# Tuning a minibinder against the ribonuclease P protein from Hippea

The starting design is a 63-residue minibinder with two helices joined by a long loop. Its target is the protein component of ribonuclease P from Hippea.

Target: MVSLKKHYKSLTSKEFKEVYEKGGKVVTPFFVLFTLKDKENLKVGVVASKKIGKAVKRNRAKRRLREIVRLSQPFLPNNIWIVLIARKAVLEADFQRMQNLFLNKLKNEPNK

Starting design: MEEDLTDDEFTALVIAVLPAVIDAIMAEYGPDAIIGQIDIDAKVDKEARKTLRRLRKEKKKAQ

Co-folded model of the target and the binder:
Amino acid sequence: MVSLKKHYKSLTSKEFKEVYEKGGKVVTPFFVLFTLKDKENLKVGVVASKKIGKAVKRNRAKRRLREIVRLSQPFLPNNIWIVLIARKAVLEADFQRMQNLFLNKLKNEPNK
Amino acid sequence: MEEDLTDDEFTALVIAVLPAVIDAIMAEYGPDAIIGQIDIDAKVDKEARKTLRRLRKEKKKAQ
């Protein structure tokens, strides 16, 4: 009954590679988004570089990206794999702005 | 002296090095290793330095 916090699964390393190589890429001010459609389920991977900052900042960036996905789940298809790469702006950006941009880019994304 | 990356340069660097990071993870831990998140660290440093040098050459050409 714990269910409603997260429904997506994590990518394996080869799945990460497939999304990165075959997925559509969109660069935004807050993150880079790769999407690969026509999969069997919803899977997600997030990336933060140590160049964003020290561990506290990297953990914050990854948490904010995961929250974007978690809170967007009611609007996401169940058949895509997603990779999100944090940019520095993700640390302090307005969360609703980031979420709206994420959903807009995902809905308007080229089918790959 | 070499730490003055703009956000765009930094983003381009991460995008450019991520394939090498994923390949390294796959070679070391196997293709079925679950990696819900990547924290680019020591594994990426060699490839990141190569990529950074290349990006700086491209930036020079764009000027």
């Amino acid at each position: 009954m714990v269910s409603l916090k997260k429904h997506y699964k994590s990518l394996t390393s080869k799945e990460f590679k497939e999304v990165y190589e075959k997925g559509g890429k969109v660069v935004t001010p807050f993150f880079v988004l790769f999407t690969l459609k026509d999969k069997e389920n919803l899977k997600v991977g997030v990336v933060a570089s140590k160049k964003i900052g020290k561990a506290v900042k990297r953990n914050r960036a990854k948490r904010r990206l995961r929250e974007i996905v978690r809170l967007s789940q009611p609007f996401l298809p169940n058949n895509i794999w997603i990779v999100l790469i944090a940019r520095k702006a993700v640390l302090e950006a307005d969360f609703q702005r980031m979420q709206n941009l994420f959903l807009n880019k995902l809905k308007n994304e080229p089918n790959k | 002296m070499e730490e003055d990356l703009t956000d765009d340069e930094f983003t381009a660097l991460v995008i450019a090095v991520l394939p090498a990071v994923i390949d390294a993870i796959m070679a070391e831990y196997g293709p079925d290793a679950i990696i819900g998140q990547i924290d680019i660290d020591a594994k990426v440093d060699k490839e990141a330095r190569k990529t950074l040098r290349r990006l700086r050459k491209e930036k020079k050409k764009a000027q």

The binder's first helix lies across the target's F16, Y20 and I85, with salt bridges to K17 and R87. The loop makes backbone hydrogen bonds along target L11 to K14, and the second helix begins beside target V47 to K50. All structures are computed, and every verdict on binding comes from a predicted interface score rather than a measurement.

## 1. I34P

Binder I34, in the loop, only grazes target S10, L11 and T12. The swap is predicted to be highly advantageous and enters the working design.

Proline touches them just as lightly, but nearby, binder I35 gains packing against target L11, and binder G36 trades a backbone hydrogen bond with target V46 for one with S10. Proline restricts the backbone, so it may hold the loop in a favorable shape.

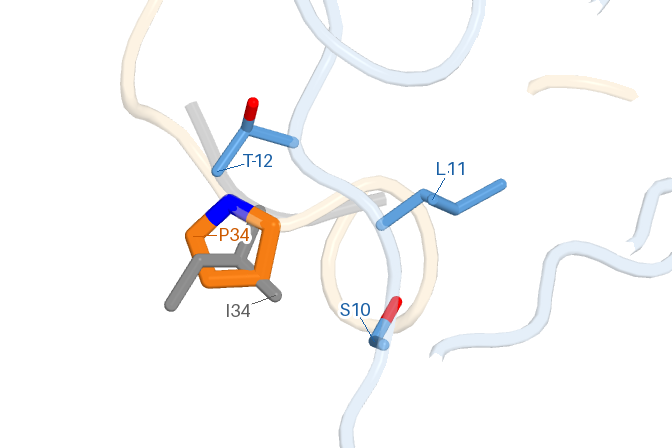
I34P beside target S10, L11 and T12, with the old side chain gray, the new one orange and target residues blue. Dashes in these pictures mark polar contacts in a single prediction; the text goes by what most predictions agree on, which may be fewer bonds.

## 2. E2D

Near the binder's N-terminus, E2 rests against target K51. Shortening it is predicted to be tolerated, and the working design stays as it is.

Aspartate scarcely reaches K51, suggesting that this contact contributes little.

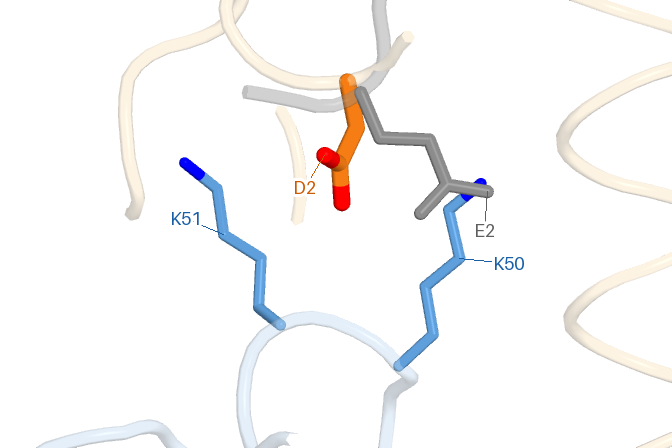
E2D near target K50 and K51.

## 3. T11G

Binder T11, in the first helix, hydrogen-bonds to target R87 and packs against it. This design is far inferior by the score and is dropped.

Glycine makes no lasting contact, and binder D7 loses its salt bridge to R87. Threonine probably helps position that arginine, and glycine may also loosen the helix.

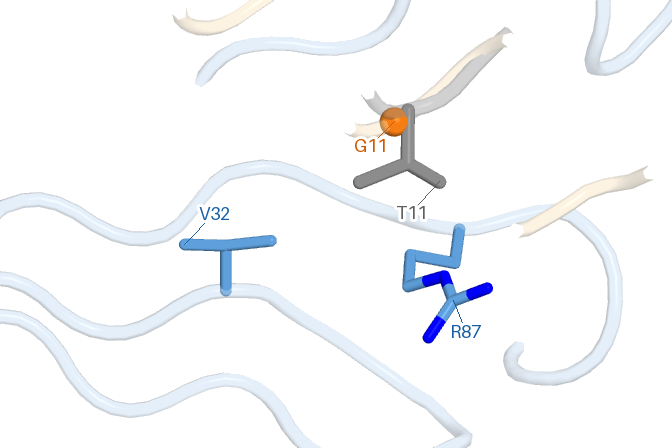
T11G with target V32 and R87.

## 4. I35R

In the binder's loop, I35 packs against target L11, S13 and F16 and pairs its backbone with L11. Arginine is predicted to be severely damaging, so isoleucine stays.

Only the F16 contact survives, and the backbone bonds of binder G30 and P31 are partly lost or rearranged. A long, charged side chain likely fits poorly where a compact hydrophobe seats the loop.

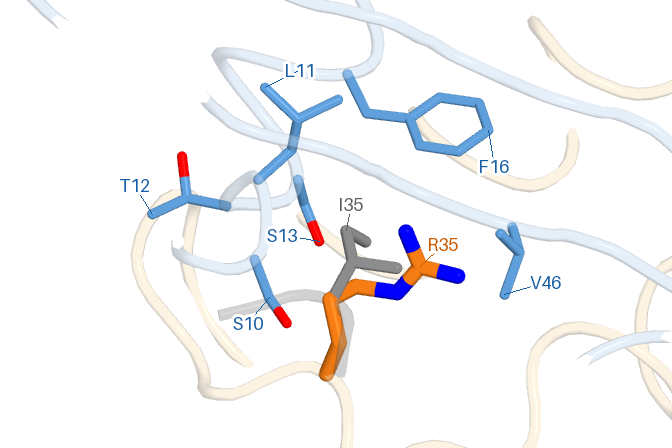
I35R among target S10, L11, T12, S13, F16 and V46.

## 5. F10W+L18E

Both swaps fall in the binder's first helix, where F10 lies against target S49 and K51, and L18 against target F16, Y20 and I85. By the score the pair is inferior, and neither is kept.

Tryptophan hydrogen-bonds to S49 and still touches K51, while glutamate retains only Y20. Putting a charge on a hydrophobic patch is a plausible cost, but the two effects cannot be separated.

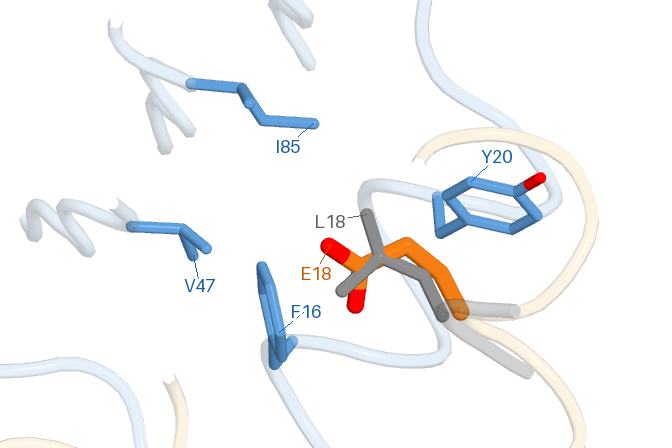
The L18E swap with target F16, Y20, V47 and I85.

## 6. M26V

Late in the first helix, binder M26 spans target S13, K14 and K17. Valine is predicted to be tolerated but is not adopted.

It reaches only S13, so packing against the lysines appears dispensable.

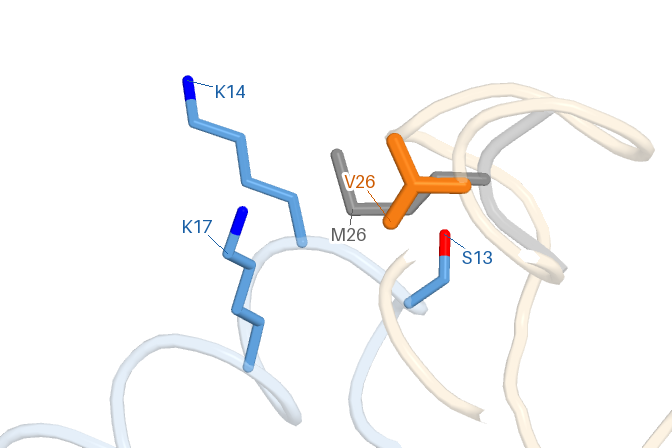
M26V beside target S13, K14 and K17.

## 7. V44E

Binder V44, in the second helix, just brushes target V47. The prediction is that glutamate is damaging, and valine remains.

Glutamate finds no steady partner. Elsewhere, binder L18 shifts from target F16 to V47, and binder P31 and A33 lose backbone bonds to target S13. The effect may be indirect, through the binder's own packing.

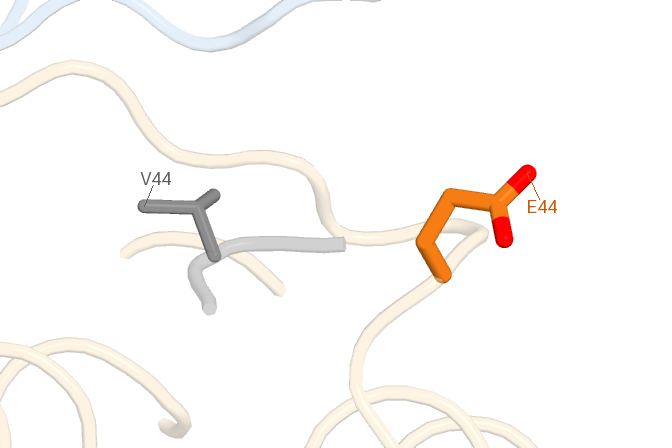
V44E, with the old binder laid onto the new pose and no target residue close enough to draw.

## 8. E2A

This swap removes the charge from binder E2, which leans on target K51. The score is essentially level, so E2 stays.

Alanine hardly touches K51. As with aspartate, little seems to depend on this side chain.

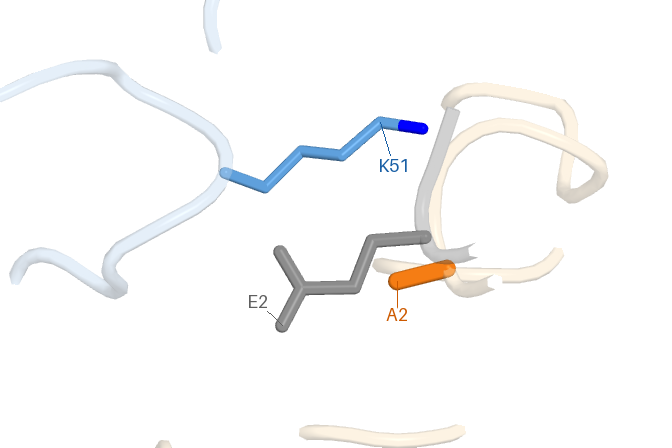
E2A near target K51.

## 9. F10N

Binder F10 sets its ring against target S49 and K51. Asparagine proves superior by the score and joins the working design.

It keeps the K51 contact and hydrogen-bonds to S49, while binder I22 gains packing on target S13. A smaller side chain may suit this polar edge better than an aromatic ring.

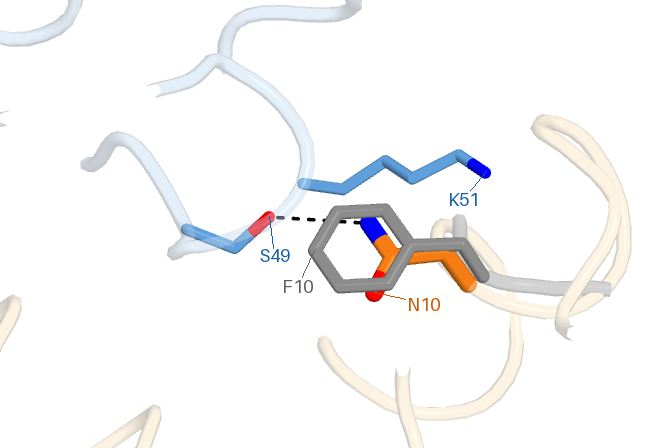
F10N with target S49 and K51.

## 10. I15L

Midway along the first helix, binder I15 packs against target Y20 and V32, and its backbone hydrogen-bonds to Y20. Leucine is predicted to be tolerated, leaving the working design unchanged.

Both Y20 interactions persist, and target F34 replaces V32 as a partner. Despite some packing lost nearby, either aliphatic shape seems to serve.

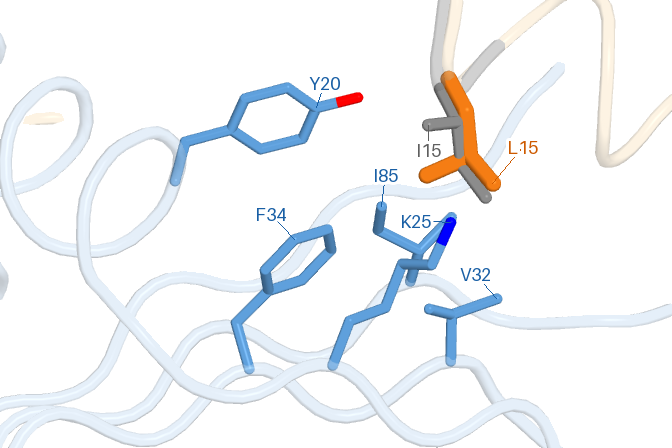
I15L among target Y20, K25, V32, F34 and I85.

## 11. I25T

Binder I25, in the first helix, has only a glancing contact with target S13. Threonine is neither superior nor inferior by the score and is not carried forward.

It touches S13 just as faintly. Binder D23 loses its salt bridge to target K17 amid other shifts, hinting that this pairing is optional.

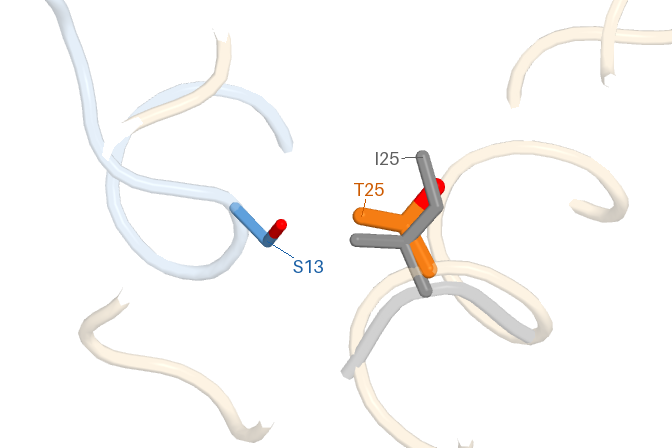
I25T near target S13.

## 12. P31A

In the loop, binder P31 makes backbone hydrogen bonds with target T12, S13 and K14 and packs against K14. The swap is predicted to be tolerated, though proline stays.

Alanine preserves everything except the S13 bond, so the backbone probably matters more than the ring.

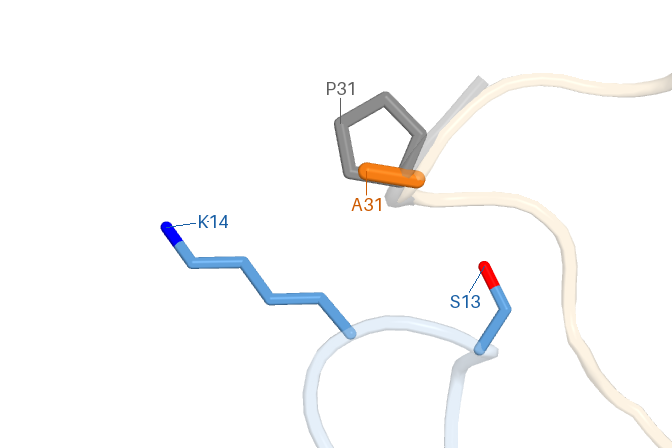
P31A beside target S13 and K14.

## 13. D41Y

Early in the second helix, binder D41 forms a salt bridge with target K62 and a hydrogen bond to the backbone of target A48, packing against both. Tyrosine is predicted to be damaging and is discarded.

The ring lies against target K50 and R58 instead. That packing apparently cannot replace a short carboxylate's polar bonds.

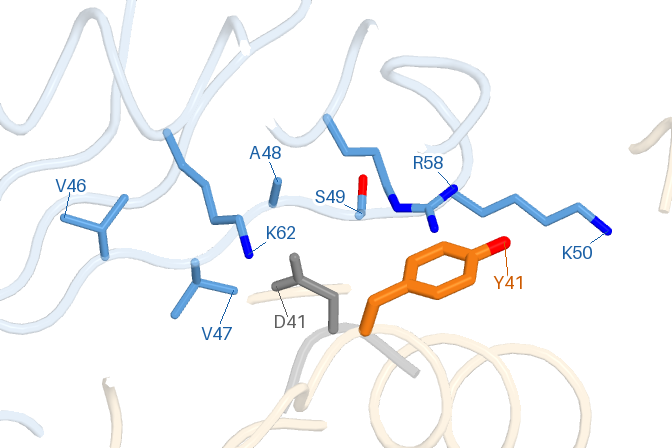
D41Y with target V46 through K50, R58 and K62.

## 14. I25L+K43L

Binder I25 skims target S13, while binder K43, in the second helix, has no consistent target contact. Together the swaps are superior by the score, and both enter the working design.

Binder L25 now packs against target F16, while L43 still has no steady partner. Binder L18 moves from target I85 to F34, and binder I22 from target S13 to Y20. Better coverage of the aromatics could explain the gain, as could a steadier second helix; neither swap is tested alone.

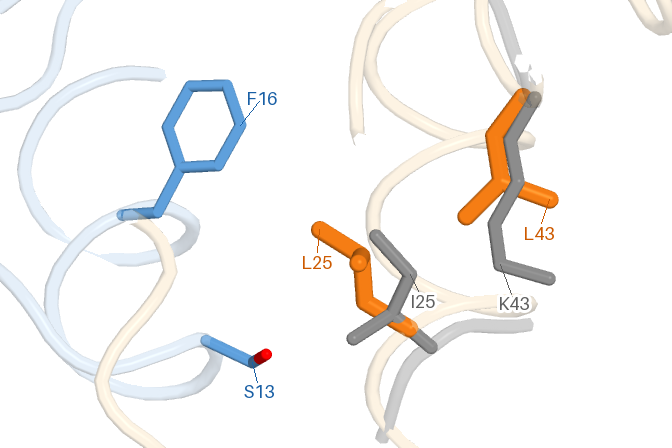
I25L+K43L, with target S13 and F16 drawn.

## 15. L18I

Binder L18 now contacts target F16, Y20 and F34. Isoleucine is predicted to be tolerated, and leucine is retained.

The F34 contact disappears, but those with F16 and Y20 remain, which may be enough.

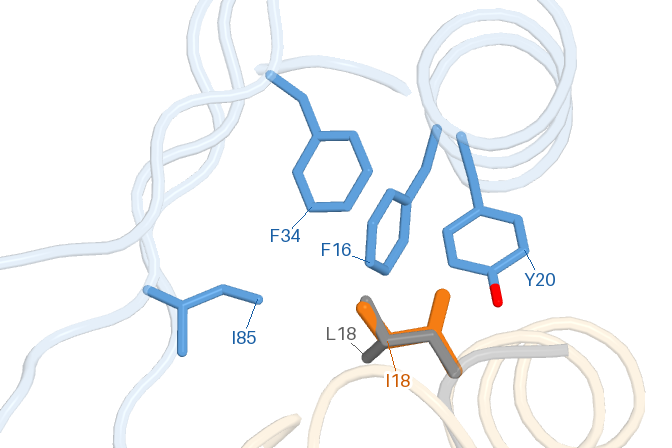
L18I among target F16, Y20, F34 and I85.

## 16. N10V

Binder N10 hydrogen-bonds to target S49 and packs against K51. The score barely moves, so asparagine stays.

Valine keeps only the K51 contact. The earlier gain at this position therefore probably owes more to shedding bulk than to the hydrogen bond.

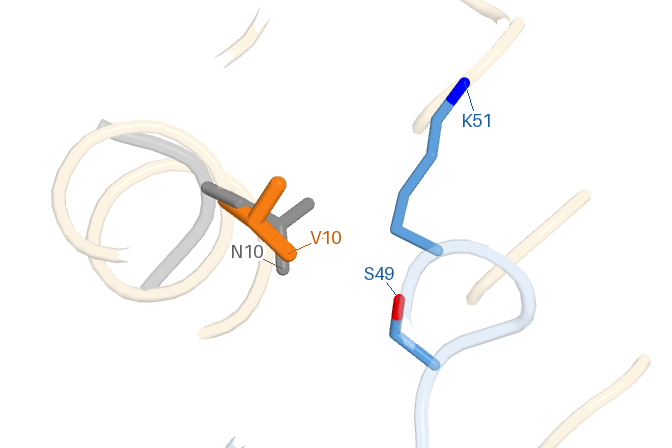
N10V with target S49 and K51.

## The best design and what the target favors

The best design carries F10N+I25L+I34P+K43L. It is far superior to the start by the score, with a confidently predicted interface.

Final design: MEEDLTDDENTALVIAVLPAVIDALMAEYGPDAPIGQIDIDALVDKEARKTLRRLRKEKKKAQ

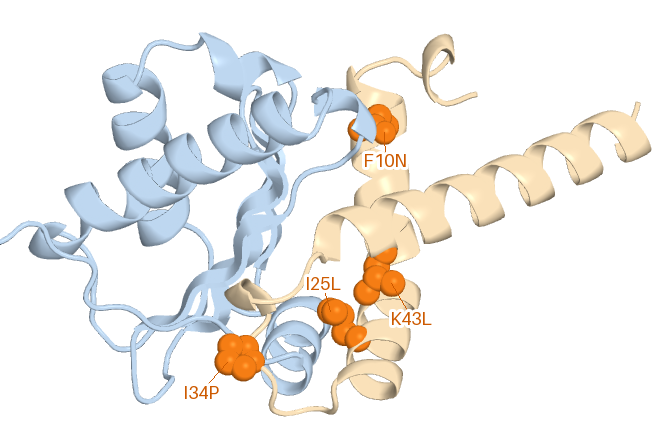
The final complex, with the target pale blue, the binder pale orange and side chains that differ from the start as orange spheres.

The predictions favor aliphatic side chains at binder positions 15, 18, 22, 25 and 35, covering target F16 and Y20, with some freedom of shape at 15 and 18. They also favor proline at binder position 34, in a loop whose backbone bonds along target S10 to K14.

Around that patch, they favor short polar partners for the target's basic residues: binder T11, alongside D7 and D8, at target R87, and binder D41 at target K62. Binder position 10 does best with a modest side chain, polar or not, while 2, 26 and 31 accept smaller ones.

The swaps to avoid in the binder are glycine at 11, tyrosine at 41, arginine at 35, glutamate at 44 and, less certainly, a charge at 18.